An asparagine on a strand of the target, a sunflower protein of the heavy metal-associated domain superfamily, lay in the middle of the site, with a helix and several loops nearby. The binder was an antibody Fv, numbered here sequentially along each chain. All structures and outcomes were computational predictions, and none was measured in a laboratory.

Target: MLQKKIVINIQTNCEKCRTEAMKAAAKALGVNSVEVQGEDKKRMVVIGEGVDAAALTKLVRKKIKNASLEMVQQL

Starting Fv: VH: QVQLQQSDAELVKPGASVKISCKASGYTSTGYFMHWAKQKPEQGLEWIGYINLLIDLAKYNEKFKGKATLTADKSSSTAYMQLNSLTSEDSAVYFCKRSGQDHWGQGTTLTVSS VL: DIQMTQSPASLSVSVGETVTITCRASENIGNYLAWYQQKQGKSPQLLVYAASNLADGVPSRFSGSGSGTQYSLKINSLQSEDFGSYYCQHSYGESRTFGGGTRLEIK

This is the structural model for those sequences.
Amino acid sequence: MLQKKIVINIQTNCEKCRTEAMKAAAKALGVNSVEVQGEDKKRMVVIGEGVDAAALTKLVRKKIKNASLEMVQQL
Amino acid sequence: QVQLQQSDAELVKPGASVKISCKASGYTSTGYFMHWAKQKPEQGLEWIGYINLLIDLAKYNEKFKGKATLTADKSSSTAYMQLNSLTSEDSAVYFCKRSGQDHWGQGTTLTVSS
Amino acid sequence: DIQMTQSPASLSVSVGETVTITCRASENIGNYLAWYQQKQGKSPQLLVYAASNLADGVPSRFSGSGSGTQYSLKINSLQSEDFGSYYCQHSYGESRTFGGGTRLEIK
């Protein structure tokens, strides 16, 4: 099974915004895991199969406008 | 290795409630979803819903809204399913399953007997 | 709600025969479909994911196919260890509906 790790940069200090962005990402097709990493909680890490990284980033931007795709890694 | 350990079998009376646990270990991320399924004896599987242990997000099959309540304890990596107002129709094996590939709990048998 | 219609409900066959089990989804599920095998008293075990990919350790006599709303699991040259129950499950969107199951019995 081909899983991908997708990292989206989320530059926000708003905890509610971060939570809503995680909920939005959790609803994307193929997503198996959503969490926030880093000491400043500015990296959203998504793991899944067949996940469209561009579409995922757009969903996250609906909650955090400056969200940007940092990395896509085939696992 | 991923392990999902469910709580022991339960024998309860109609009208009671029960809380089934599913403790996760063997992986470092808590961002995965925990799904629950019901299987009556010699019958098929029914999806109940999921919960995300990290963000306390739950989604339910409409059939189980009001019957099942999914919760989680992030610090112990444990998901819980509470079943309320039990009847004989709730007698079944209940499974937890982590999102992604083949990570199932061993099942918890619930018997509701008057 | 996406409904999964699985057929047949049961099947009695001999070792060596070829079996096909089908699932129809009420709407296009984009190959987000898995097949599980369940032995009596055990947890389900994944056979096929994403409609056509074999899970690790699954014998090559198993194969999945289909797209859109129609999906099939084929078992070539049935072995005695293949009896049990089989389920499809979609993973399109947030719900995870199972098919009704197929009980495979050895004749």

That asparagine was target N32. VH ran along the target's N32–E35 stretch and reached the helix at M22 and K23, while VL met target M1, K27, L29 and G50. Each mutant was made from, and compared with, the best design so far, the baseline.

The first edit, VH G100A, added a methyl group in CDR-H3, where the glycine backbone hydrogen-bonded to target N32. This mutant was expected to be a weaker binder. No reliable pose emerged, perhaps because the loop needed glycine's small size or backbone freedom.

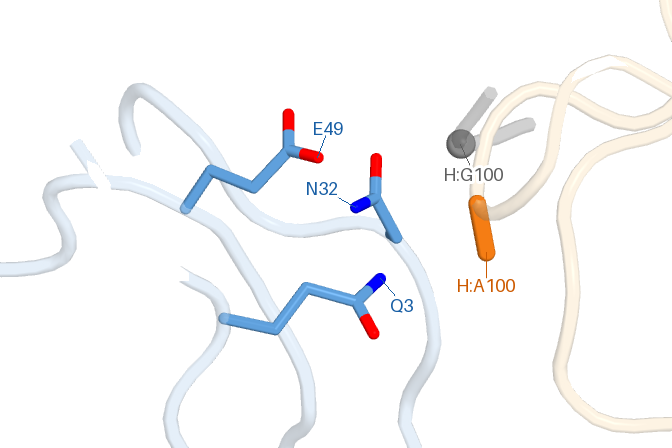
VH G100A near target Q3, N32 and E49, with the old residue gray, the new one orange and the target blue. In every panel, a dashed line is a polar contact in that particular model; the text follows the consensus of the predictions, so the two can differ.

VH G31Y/I55D came with VL Y32E. VH G31 had bonded backbone to backbone with target V34, VH I55 had rested on target M22 and K23, and VL Y32 had covered target L29 and bonded to the G50 backbone. The prediction was for a weaker binder, without a dependable pose. Putting charges in place of nonpolar packing was one plausible cost.

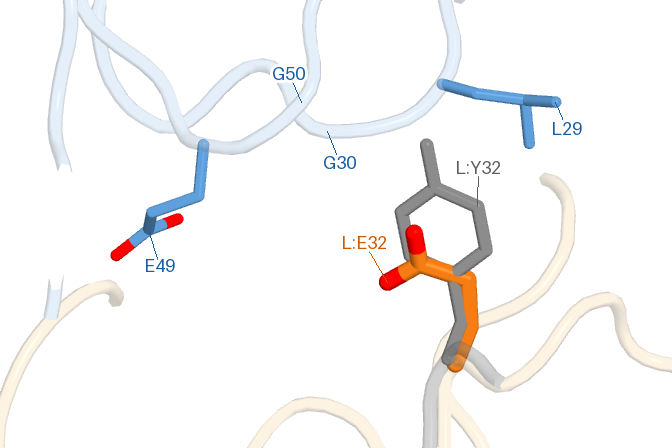
VL Y32E overlaid on the baseline pose, near target L29, G30, E49 and G50.

VH S29R replaced a CDR-H1 serine that hydrogen-bonded to target S33 and E35. Weaker binding was expected, and the complex became uncertain. Arginine could in principle pair with the glutamate, but was probably too long for this spot.

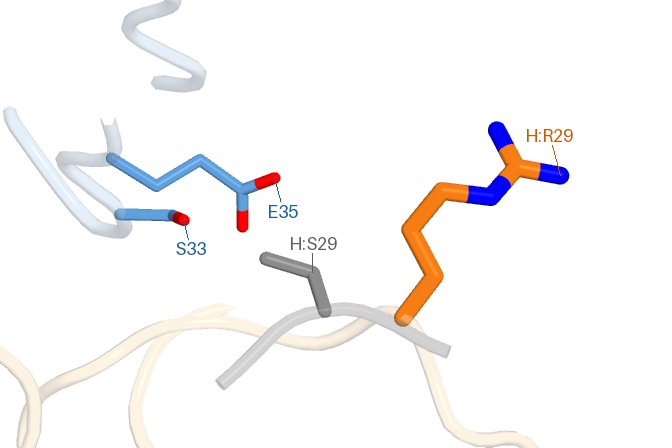
VH S29R overlaid on the baseline pose, near target S33 and E35.

VH F33Y and VL Y92F added a hydroxyl to the ring against target A26 and N32 and removed one from the ring against target L29. The pair gave an expected weaker binder with no settled pose. Burying the new hydroxyl may have been costly, though neither edit was tested alone.

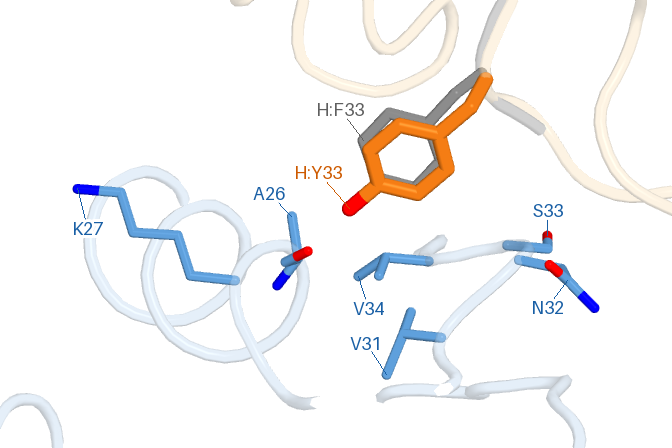
VH F33Y overlaid on the baseline pose, near target A26, K27 and V31–V34.

VH T30I changed a residue that only grazed target E35. The mutant was expected to bind more weakly and could not be placed reliably. So slight a contact did not explain the result.

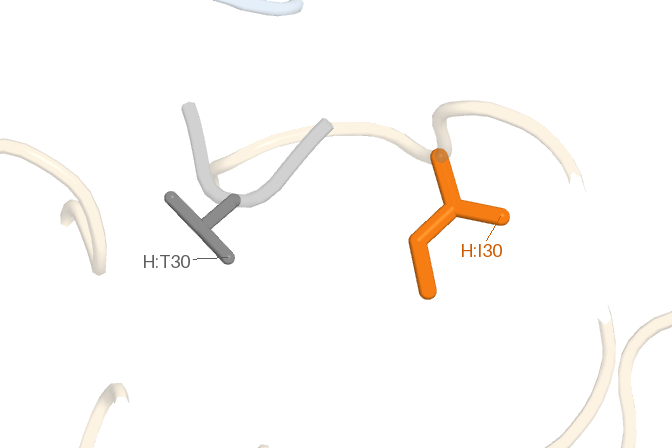
VH T30I overlaid on the baseline pose, with no target residue close enough to draw.

VH G31D/F33Y altered the glycine paired with target V34 and the ring against target A26 and N32. A weaker binder was predicted, its pose unresolved. The aspartate might have been repelled by target E35, but the tyrosine could equally have been responsible.

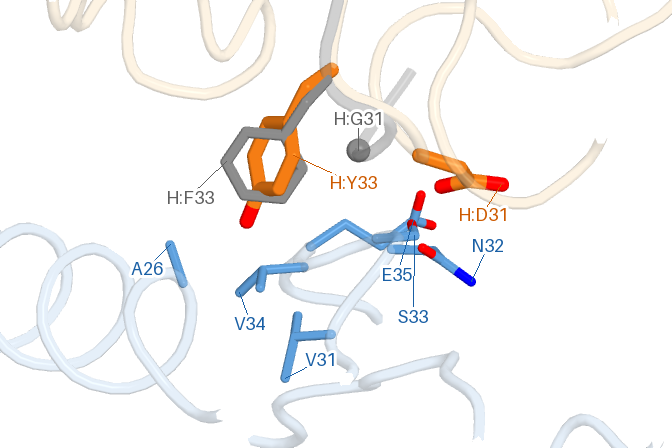
VH G31D/F33Y overlaid on the baseline pose, near target A26 and V31–E35.

VH G31L/G100S changed the glycines bonded to target V34 and N32, while VL Y49L removed a ring that lay against target M1 and bonded to its backbone. This combination was expected to be a weaker binder and yielded no trustworthy complex. Side chains at the glycine positions may have hindered the close approach of the backbones.

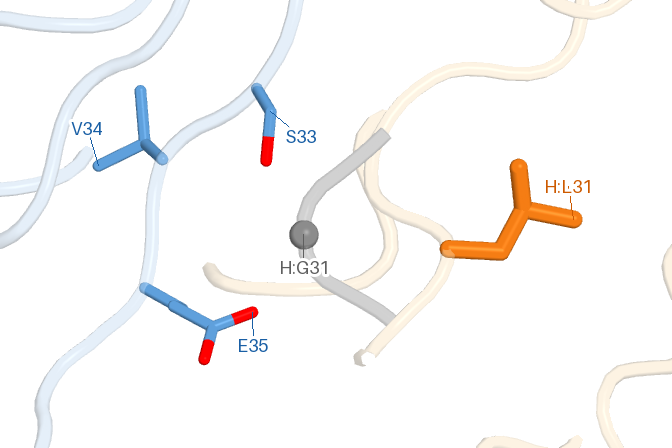
VH G31L overlaid on the baseline pose, near target S33, V34 and E35.

VH I55L/S99T was combined with VL Y92F. VH I55 had touched target M22 and K23, VH S99 had contacted target N32 and bonded to its backbone, and VL Y92 had met target L29. Conservative as the edits were, the expected result was a weaker binder. With no firm pose, the cause remained unclear.

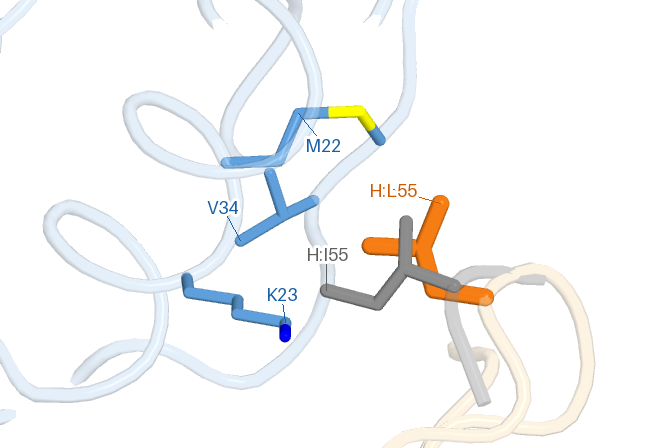
VH I55L overlaid on the baseline pose, near target M22, K23 and V34.

VH S29H/I55D replaced the serine bonded to target S33 and E35 and the isoleucine on target M22 and K23. Predicted binding weakened, and no convincing pose remained. Histidine may have been too bulky, and aspartate was a poor chemical match for methionine.

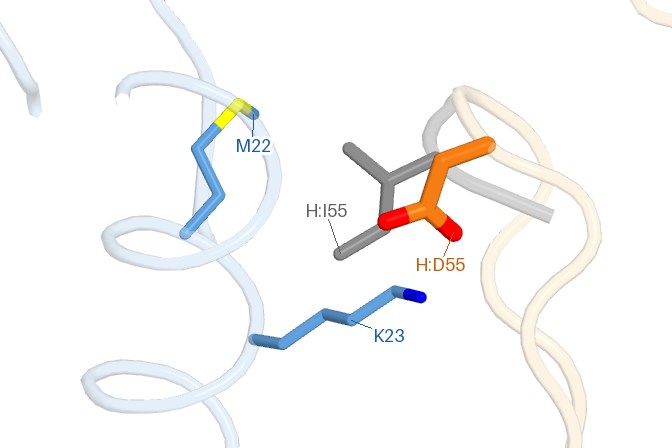
VH I55D overlaid on the baseline pose, near target M22 and K23.

VL Y49F/Y92N edited the tyrosines on target M1 and L29. It was expected to be a weaker binder, with no assured placement. Losing the hydroxyl that could bond to the target M1 backbone, or the ring covering target L29, could have accounted for this.

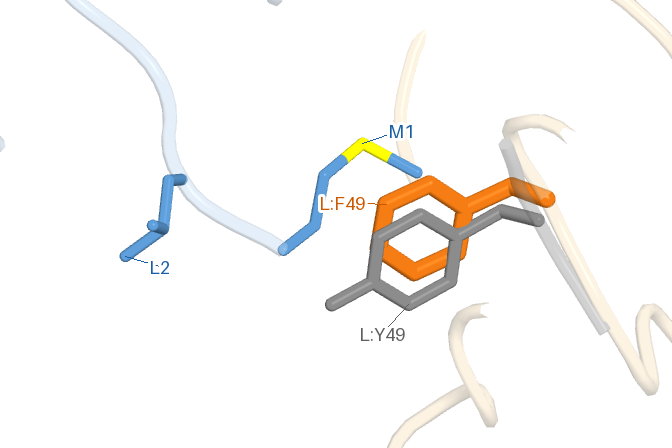
VL Y49F overlaid on the baseline pose, near target M1 and L2.

VH T30R/F33W/G100A enlarged the residues that brushed target E35, lay against target A26 and N32, and bonded to target N32, respectively. The model pointed to a weaker binder and found no reliable pose. VH G100A had done the same alone, so little could be inferred about the other edits.

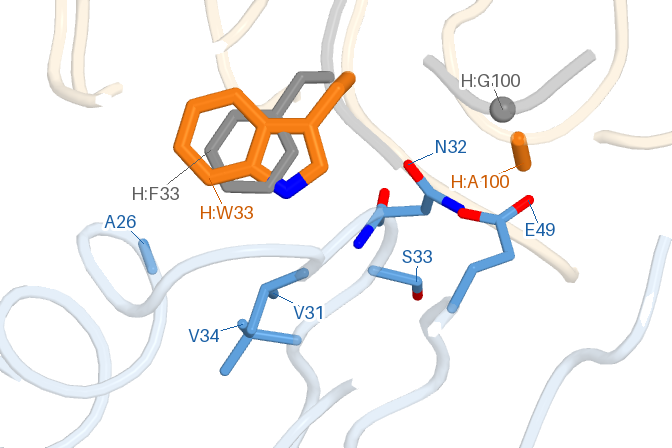
VH F33W/G100A overlaid on the baseline pose, near target A26, V31–V34 and E49.

VH I55F/S99A changed the isoleucine on target M22 and K23 and the serine bonded to the target N32 backbone. This mutant was expected to be a stronger binder and became the baseline. VH F55 reached target M22 and V34, VH A99 still touched target N32 without the hydrogen bond, and VH Y32 gained a backbone hydrogen bond with target S33. The ring may have bridged helix and strand better, although the edits' contributions could not be separated.

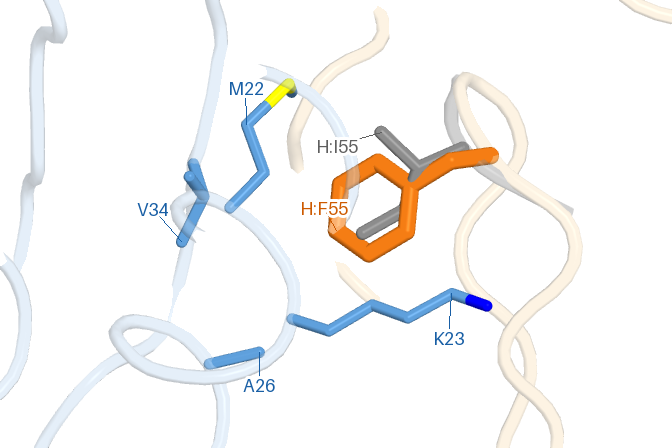
VH I55F near target M22, K23, A26 and V34.

VH L54F replaced a CDR-H2 leucine that rested on target E35. A much stronger binder was expected, and the edit was carried forward. The ring spread across target M22, E35 and V36, and VH N52 gained a hydrogen bond to the target V34 backbone. Covering this largely nonpolar patch apparently outweighed the contacts lost by VL Y32 with target G30 and G50, and by VL Y49 with target L2.

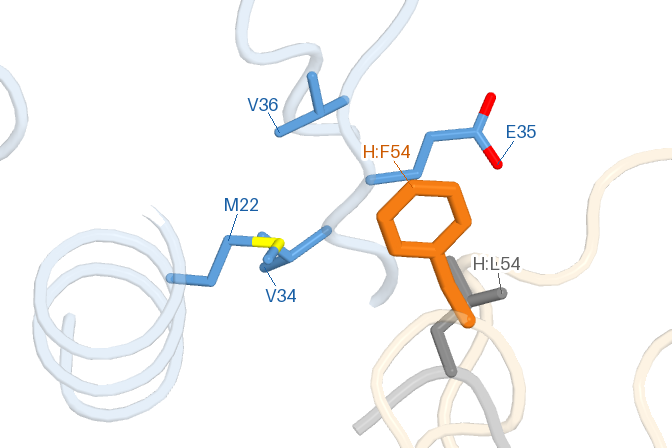
VH L54F near target M22, V34, E35 and V36.

VH S29A removed the hydroxyl that, in this baseline, bonded to target E35. The mutant was expected to be a much weaker binder. Alanine kept no lasting contact with the target, suggesting that the position needed a polar group as well as modest size.

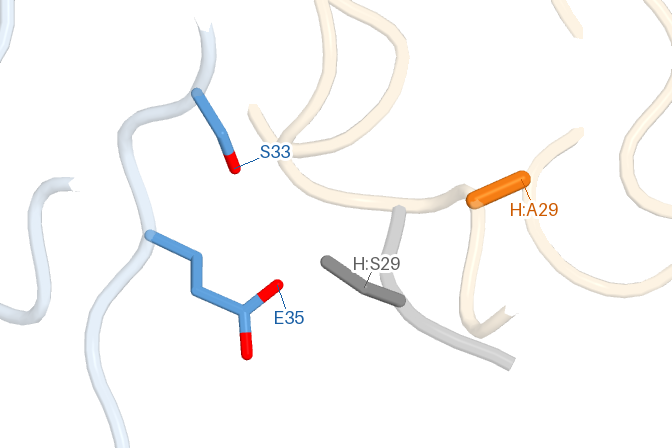
VH S29A near target S33 and E35.

VH D56G/Q101T changed an aspartate with no persistent target contact and a glutamine that skimmed target M1 and Q3. The result was an expected stronger binder, which became the baseline. VH G56 stayed out of contact and VH T101 skimmed the same residues, leaving the gain unexplained by the contacts.

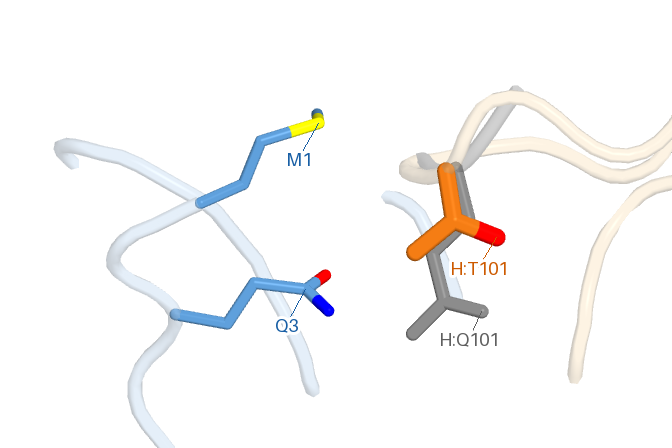
VH Q101T near target M1 and Q3.

VH Y32W/F54L enlarged the ring on target N32, S33 and I47 and restored leucine where phenylalanine had covered target M22, E35 and V36. Much weaker binding was predicted. VH W32 kept the tyrosine's contacts, but VH L54 reached only target E35, and the bond from VH N52 to target V34 was among those lost. New contacts with target M1, Q3 and G50 did not compensate. Given the effect of VH L54F alone, the reversion was the likelier cause.

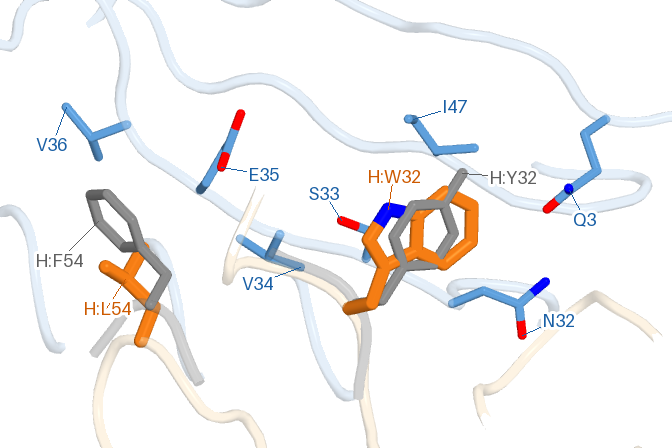
VH Y32W/F54L near target Q3, N32–V36 and I47.

VH S29R/G31P replaced the serine bonded to target E35 and the glycine whose backbone bonded to target S33, V34 and E35. This was expected to be a far weaker binder, with no credible pose. Proline lacks a backbone NH and probably disturbed the pairing, while the arginine had already been unfavorable alone.

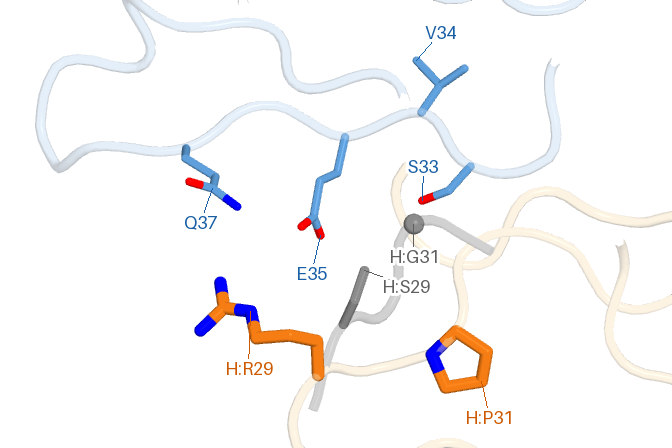
VH S29R/G31P overlaid on the baseline pose, near target S33, V34, E35 and Q37.

VH S29N/A58I came with VL Y49S. VH S29 had bonded to target E35, VH A58 had made no stable contact, and VL Y49 had leaned on target M1. The mutant was expected to be a stronger binder and became the baseline. VH N29 bonded to target S33 and rested against E35, while VH I58 remained out of contact. VL S49 and N53 both bonded to target E49, and VL Y32 regained target G30 and G50, though VH G31 lost its bond to target E35. The new polar contacts plausibly helped, but no edit was isolated.

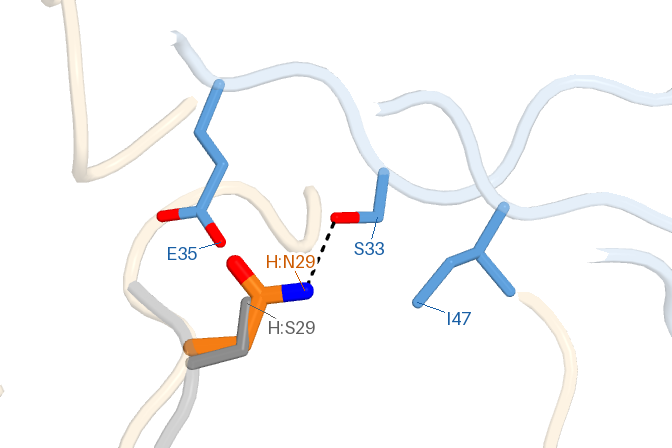
VH S29N near target S33, E35 and I47.

That mutant was the best overall, carrying VH S29N/L54F/I55F/D56G/A58I/S99A/Q101T and VL Y49S. It had a confidently modelled interface and was expected to be a much stronger binder than the starting Fv.

Final Fv: VH: QVQLQQSDAELVKPGASVKISCKASGYTNTGYFMHWAKQKPEQGLEWIGYINLFFGLIKYNEKFKGKATLTADKSSSTAYMQLNSLTSEDSAVYFCKRAGTDHWGQGTTLTVSS VL: DIQMTQSPASLSVSVGETVTITCRASENIGNYLAWYQQKQGKSPQLLVSAASNLADGVPSRFSGSGSGTQYSLKINSLQSEDFGSYYCQHSYGESRTFGGGTRLEIK

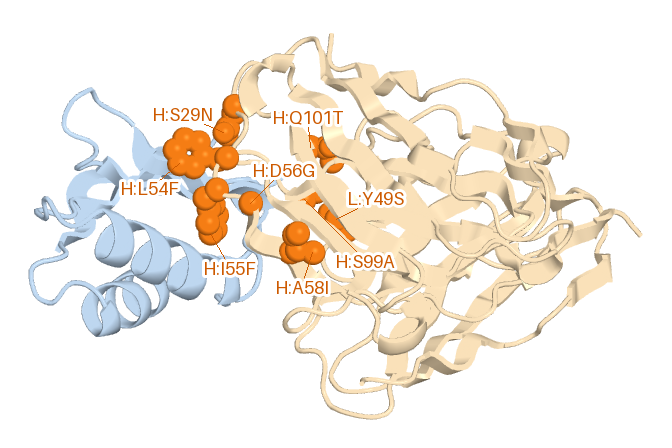
The final complex, with the target pale blue, the binder pale orange and side chains differing from the start as orange spheres.

Overall, the predictions favored backbone pairing with target N32–V34, supported by glycines at VH 31 and 100 and by the rings of VH Y32 and F33. They favored phenylalanines at VH 54 and 55 over target M22, V34 and V36, with the clearest evidence at VH 54. Beside target S33 and E35, VH 29 was best served by a small hydrogen-bonding side chain, serine or asparagine. The preferred design also kept alanine at VH 99 against target N32, VL Y32 and Y92 on target L29, and small polar residues at VL 49 and 53 facing target E49.

The predictions disfavored alanine or arginine at VH 29, isoleucine at VH 30 and alanine at VH 100. Replacing VH G31 or F33, or putting aspartate at VH 55, also looked worth avoiding, although those edits were only ever tried alongside others.